How does a binder grip a surface where small hydrophobic side chains lie among charged residues and polar backbone groups? Covering the greasy parts can pay, but any polar group buried along the way loses its water and needs a new partner. That is the problem facing a nanobody (VHH) at this site on a bacterial putative endonuclease containing a URI domain.

Target sequence: MAAMAAAKSDVWFVYVARCADRTLYTGIARDVATRIAQHDAGKGARYTRGRGPLVVCAVRRCKSKTEALRLEIAVKKLPREEKEVLHDARRFRALARKLESERTQPKARARSKMKA

Starting nanobody: EVQLVESGGGLVQPGGSLTLSCAASGSTSGLAMMAWYRQAPGKKRELVAGITIGGRAQYMDSVKGRFTISRDNAKNSVYLQMNSLRAEDTAVYYCAAFRYGRANELYWGQGTLVTVSS

This is the structural model for those sequences.
Amino acid sequence: MAAMAAAKSDVWFVYVARCADRTLYTGIARDVATRIAQHDAGKGARYTRGRGPLVVCAVRRCKSKTEALRLEIAVKKLPREEKEVLHDARRFRALARKLESERTQPKARARSKMKA
Amino acid sequence: EVQLVESGGGLVQPGGSLTLSCAASGSTSGLAMMAWYRQAPGKKRELVAGITIGGRAQYMDSVKGRFTISRDNAKNSVYLQMNSLRAEDTAVYYCAAFRYGRANELYWGQGTLVTVSS
Repeated sequence: MAAMAAAKSDVWFVYVARCADRTLYTGIARDVATRIAQHDAGKGARYTRGRGPLVVCAVRRCKSKTEALRLEIAVKKLPREEKEVLHDARRFRALARKLESERTQPKARARSKMKA
Repeated sequence: EVQLVESGGGLVQPGGSLTLSCAASGSTSGLAMMAWYRQAPGKKRELVAGITIGGRAQYMDSVKGRFTISRDNAKNSVYLQMNSLRAEDTAVYYCAAFRYGRANELYWGQGTLVTVSS
């Protein structure tokens, strides 16, 4: 009972949105639509004041808030041009898989750091 | 499942005009945002214009004043009026829609080619 309820209530999304001033905003939310609608309506929203409307450019479902926070950090670190390709779900998934691989294989990670 | 079908692309002279249309079908309840993207050969896909369900729009800088996005919520359709077309506007134009609800998914059309050439 508790495990099923926790799994359903723990779904989070990472999203990238383009603001009206062309900046890219990265955030997490349980309900991306509600977050964006509040900003666009001006009601109760303070976070992107004067930068609306926001247009969602990319979104990815995560199985936990922890996964979403880790992915959000990784997306924020990307150069703008790499953020702009995340509209392609395959590229967004590849980023998420890379982060998960780096967390679960420390010995292989030490060997594979020979690139460049 | 949402299907997006673009139309209206073609060959046009510099300075000319085109109107692109995109109709959404299938499970269209919850479509809150619609947009046009474009991809020129060898370039990355970029947002051209987006419009909210309430009708507020944003545009990339190079198309402001030349392009107008609009939508008809009853028909689940979005339009892009393109005026004063330039060679650099040549691209495949893609319709996109963000569906709210449990999925929170972006859907894409297959694209329509716009060629601006004399």

None of these binders has been made or assayed, so all structures and binding effects are predictions. Residues are numbered sequentially along each chain, not by an antibody scheme. Each variant is built on and compared with the working design, the best one so far.

Binder R56, in CDR2, rests against target P53. What does R56F do?

Prediction: The mutation is expected to hurt, and the variant cannot be placed on the target with confidence. Aromatic rings often stack well on proline, but here a ring apparently cannot replace arginine's long, flexible, charged side chain.

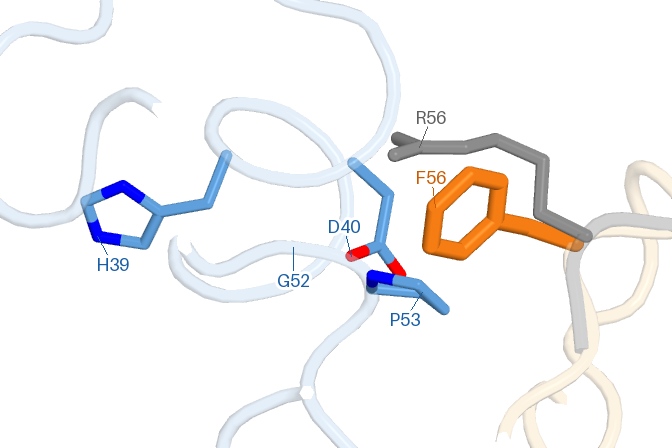
R56F near target H39, D40 and P53, with the old side chain in gray, the new one in orange and target residues in blue. These views use one predicted model apiece and draw its polar contacts as dashes; the text follows the consensus of the predictions, so the two can differ.

G50, also in CDR2, only grazes target V55. How does G50L fare?

Prediction: It is disfavored by the calculation, which finds no reliable binding arrangement. Glycine has no side chain, and a leucine may need more room than the interface offers here.

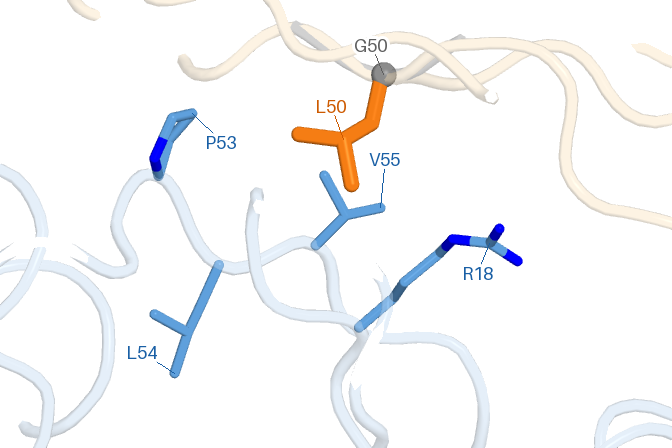
G50L laid onto the earlier pose, near target R18, P53 and V55.

T52 in CDR2 makes glancing contact with target D40 and P53. What follows from T52Y?

Prediction: Predicted binding is weaker, and the geometry of the complex becomes uncertain. The tyrosine ring is plausibly too bulky for a spot that holds a compact threonine.

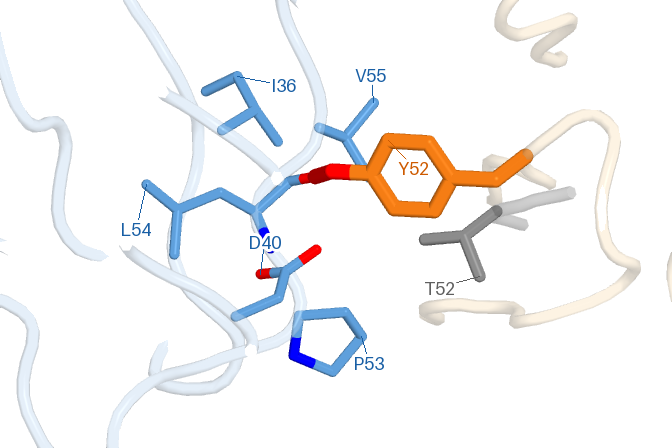
T52Y with target I36, D40 and P53.

What if binder R56, which leans on target P53, becomes small and polar through R56S?

Prediction: This is predicted to be harmful, with no dependable model of the complex. Serine gives up both reach and positive charge, and either loss could matter.

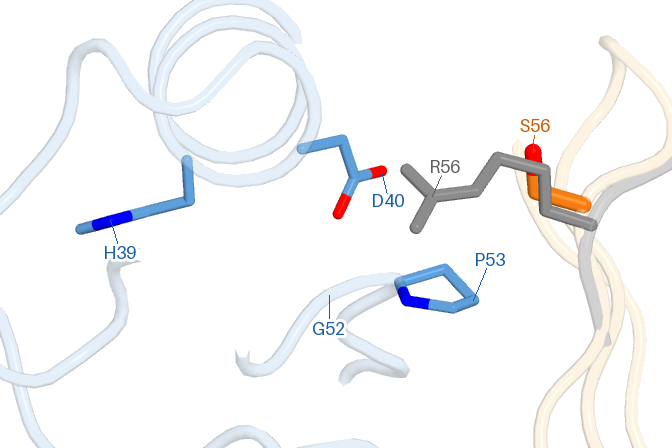
R56S with target H39, D40 and P53.

In CDR3, N104 sits against target F13 and V32. What is the effect of N104D?

Prediction: The swap is predicted to diminish binding, and no trustworthy pose emerges. Aspartate has nearly the shape of asparagine, which points to the added negative charge or the lost hydrogen bond donor as the cause.

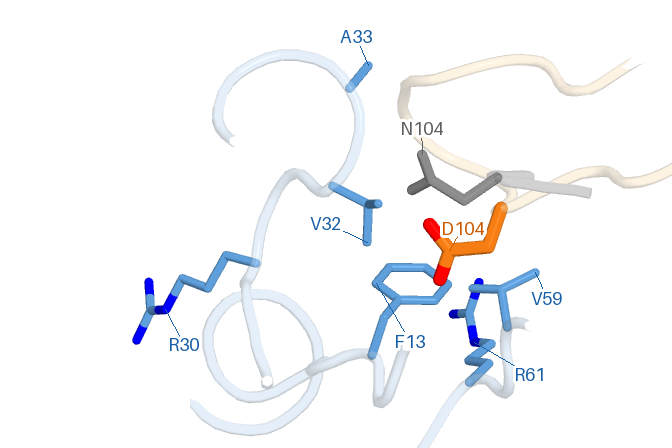
N104D laid onto the earlier pose, near target F13, R30 and V32.

How does N104Y do, replacing the same amide beside target F13 and V32 with an aromatic ring?

Prediction: The calculation disfavors it and leaves the binder's placement in doubt. Tyrosine may be too large and rigid to stand in for an amide.

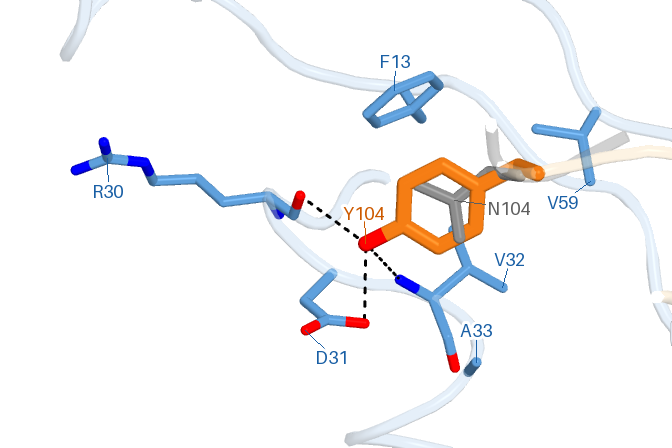
N104Y with target F13, D31 and V32.

And N104L, which offers target F13 and V32 a nonpolar side chain close to asparagine in size?

Prediction: Leucine is also expected to hurt, and it yields no convincing complex. Hydrophobic neighbors do not always call for a hydrophobic partner, and the polar amide seems to contribute something of its own.

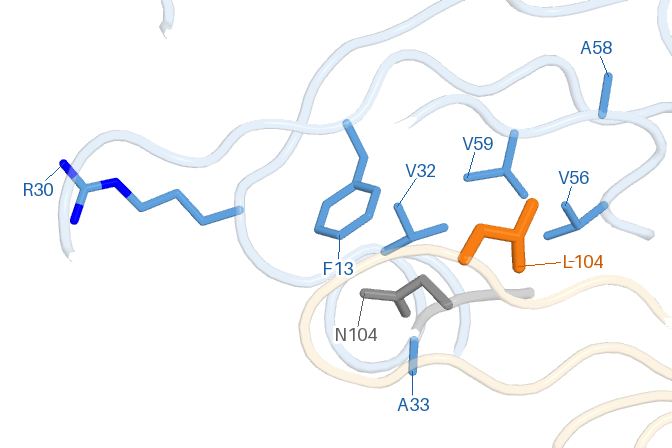
N104L laid onto the earlier pose, near target F13, V32 and V59.

M33 in CDR1 lies on V55 and V56, in a strand of the target. What comes of M33N?

Prediction: Predicted binding is stronger, and M33N enters the working design. Asparagine keeps contact with both valines and adds a hydrogen bond to the backbone of target V56. The gain probably comes from satisfying a backbone group that methionine leaves unpaired.

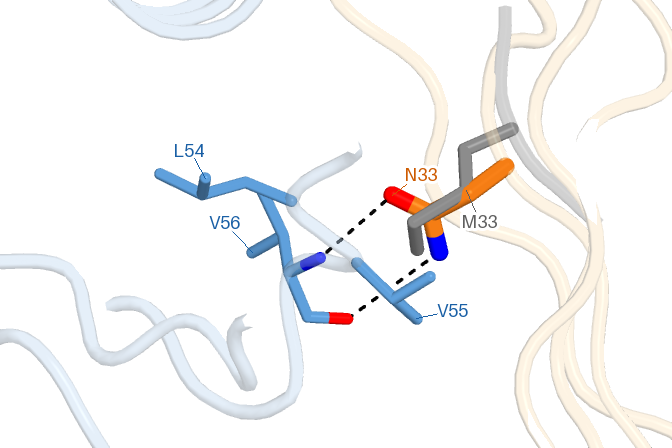
M33N with target L54, V55 and V56.

Y100 in CDR3 now touches V32 and A33 on a target helix. How does Y100S compare?

Prediction: It is favored by the calculation and is carried forward. Serine touches only target A33, but other CDR3 residues gain contacts: F98 with target A33, L106 with target V59, and N104 through a hydrogen bond to the target's V32 backbone. Removing the ring may let the loop settle closer.

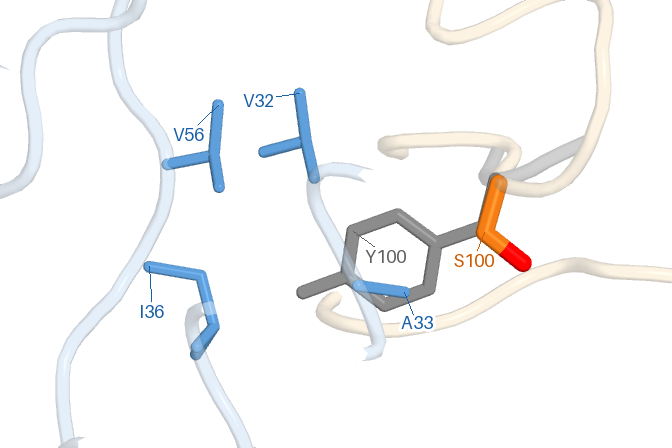
Y100S with target V32, A33 and I36.

Binder R56 still meets target P53. What happens with R56M, whose side chain is long but uncharged?

Prediction: The mutation is predicted to diminish binding, so arginine stays. Methionine also packs against P53, so the contacts do not explain the loss. Since phenylalanine and serine fall short too, arginine's charged tip may matter, perhaps through attraction to nearby target D40.

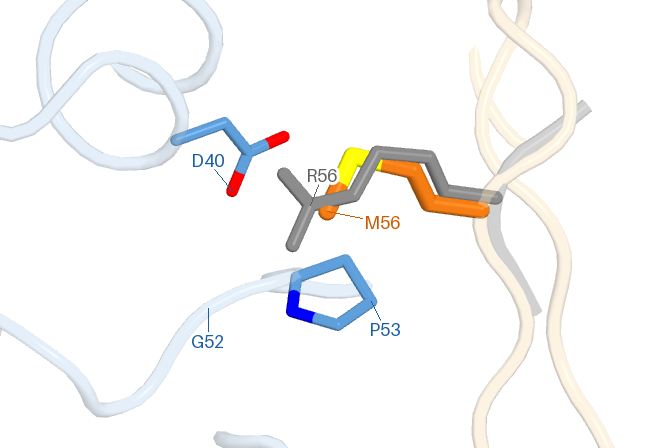
R56M with target D40, G52 and P53.

In the working design, N104 touches target F13 and V32 and hydrogen bonds to the backbone of target R30 and V32. What does lengthening it by one carbon, N104Q, do?

Prediction: It is predicted to boost binding and joins the working design. Glutamine retains the backbone bonds and the F13 contact, and packs against target D31 in place of V32. Binder S100 lets go of target A33, and binder L106 of target V59. The longer amide may meet the backbone at a better angle, though the contacts alone do not account for the gain.

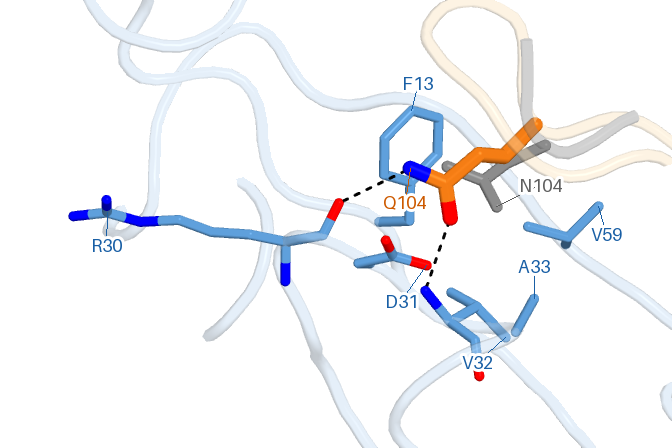
N104Q with target F13, R30, D31 and V32.

F98 in CDR3 spans target V32, A33, V56 and V59. How does the smaller side chain of F98L perform?

Prediction: Binding is computed to be weaker, and phenylalanine is kept. Leucine reaches only target V56. Being hydrophobic is apparently not enough, and it may take the broad ring to bridge helix and strand.

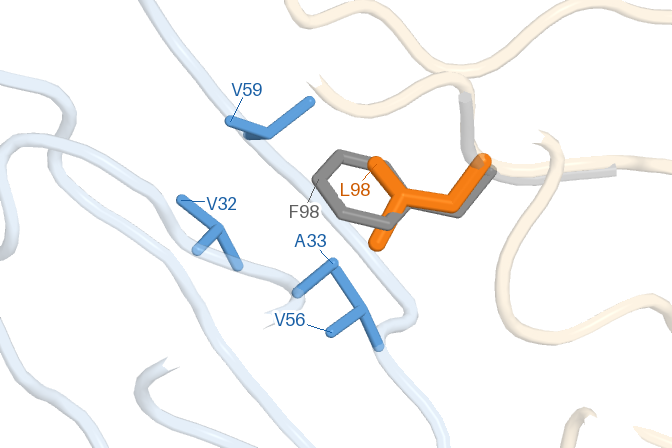
F98L with target V32, A33, V56 and V59.

Q58 in CDR2 hydrogen bonds to the backbone of target R18, C19 and P53 and to the R18 side chain, while packing against R18 and V55. What about Q58K?

Prediction: This is expected to hurt badly. The hydrogen bonds disappear, leaving lysine against target A20 and P53. Binder N33 also stops packing on target V56, which binder L106 now touches. An amide both donates and accepts hydrogen bonds, whereas lysine only donates, and its charge is probably unwelcome beside R18.

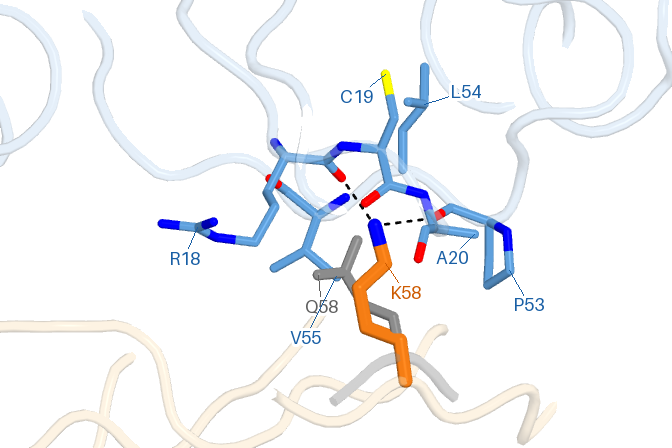
Q58K with target R18, C19, A20 and P53.

The next CDR2 residue, Y59, just brushes target R18 and R22. Does removing its hydroxyl with Y59F matter?

Prediction: The mutation is predicted to be harmless but brings no clear gain, so tyrosine remains. Phenylalanine keeps a faint contact with R22. The hydroxyl seems to do little at this fringe of the interface.

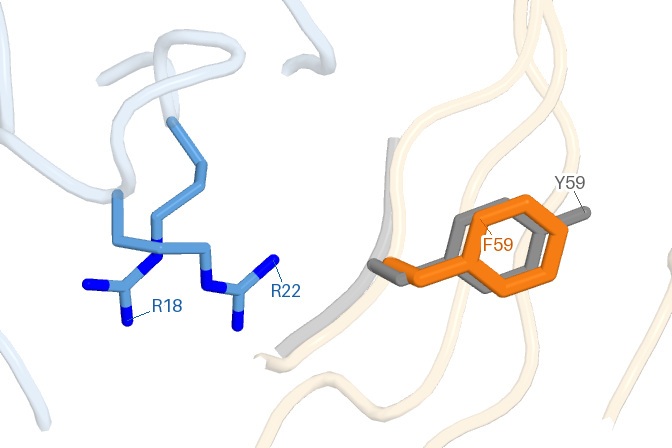
Y59F with target R18 and R22.

Binder Q104 lies against target F13 and D31 and bonds to the backbone of target R30 and V32. Where does Q104K lead?

Prediction: It is strongly disfavored by the calculation. Lysine finds no lasting contact with the target, while binder F98 loses target V59 and binder L106 loses target A58. This suggests that the amide anchors CDR3 and helps hold its hydrophobic residues in place.

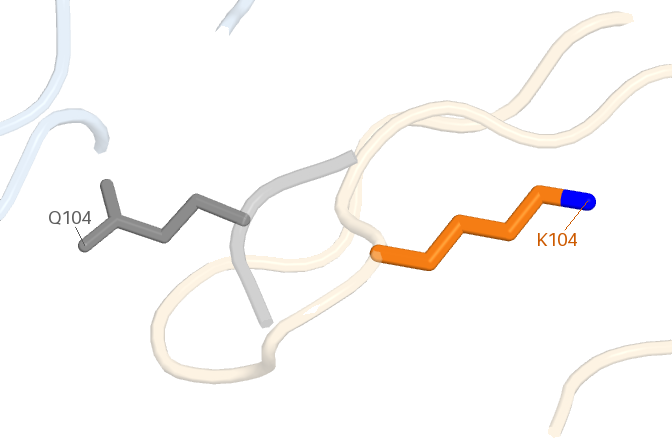
Q104K, with the earlier binder laid onto the variant's pose.

Binder T52 now rests on target P53. What results from T52V, which trades a hydroxyl for a methyl?

Prediction: Predicted binding is about the same, and the working design keeps threonine. Valine holds the P53 contact, binder L106 gains target V59, and binder Q58 no longer packs against target R18. Taken with T52Y, this implies that size matters more than polarity here.

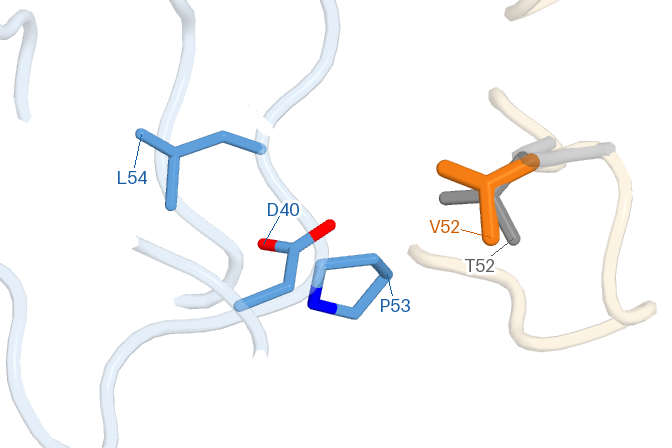
T52V with target D40, P53 and L54.

With binder F98 covering target V32, A33, V56 and V59, what does F98R do?

Prediction: It is predicted to be very harmful, and no credible bound structure is found. Arginine would bring a charge onto nonpolar side chains, which probably cannot repay the cost of stripping away its water.

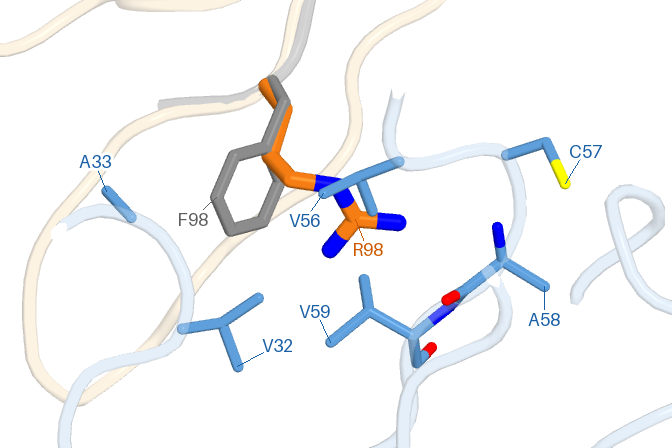
F98R laid onto the earlier pose, near target V32, A33, V56 and V59.

The best design of the series is M33N+Y100S+N104Q. Its predicted binding is far stronger than that of the starting nanobody, and its interface is modelled with confidence.

Final nanobody: EVQLVESGGGLVQPGGSLTLSCAASGSTSGLANMAWYRQAPGKKRELVAGITIGGRAQYMDSVKGRFTISRDNAKNSVYLQMNSLRAEDTAVYYCAAFRSGRAQELYWGQGTLVTVSS

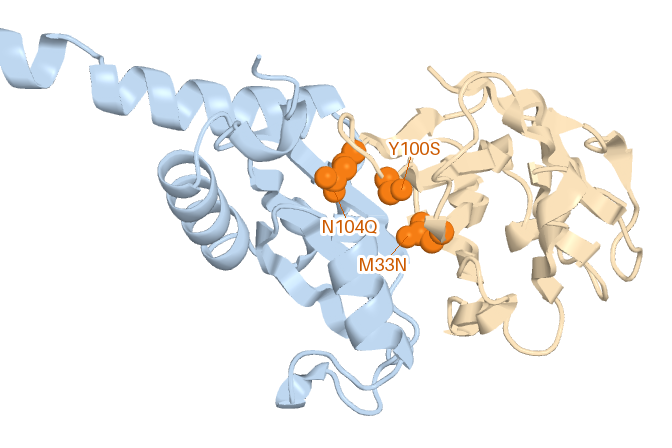
The final complex, with the target in pale blue, the binder in pale orange and the side chains from M33N+Y100S+N104Q as orange spheres.

What, then, does this target want from a binder?

The predictions favor a hydrophobic center flanked by neutral amides that pair with the target's backbone. Binder F98 supplies the center, laying its ring across target V32, A33, V56 and V59, while binder L106 covers target C57 and A58. Among the binder's amides, N33 bonds to target V56, Q58 to target R18, C19 and P53, and Q104 to target R30 and V32.

Around these, the calculation prefers small binder residues: glycine at 50, threonine or valine at 52, and serine over tyrosine at 100. Arginine is the favored choice of those tried at 56, and either tyrosine or phenylalanine serves at 59. The model also places binder D61 in a salt bridge with target R22, binder L47 against target R18, and binder R45 and W108 against target H87, although no variant probes these contacts.

The predictions argue most strongly against a positive charge in place of the ring at binder position 98 or the amides at 58 and 104. They also discourage bulk at 50 and 52, a smaller hydrophobe at 98, and an acidic, aromatic or aliphatic side chain at 104. Where the target offers backbone beside its hydrophobic residues, they favor an amide long enough to reach it.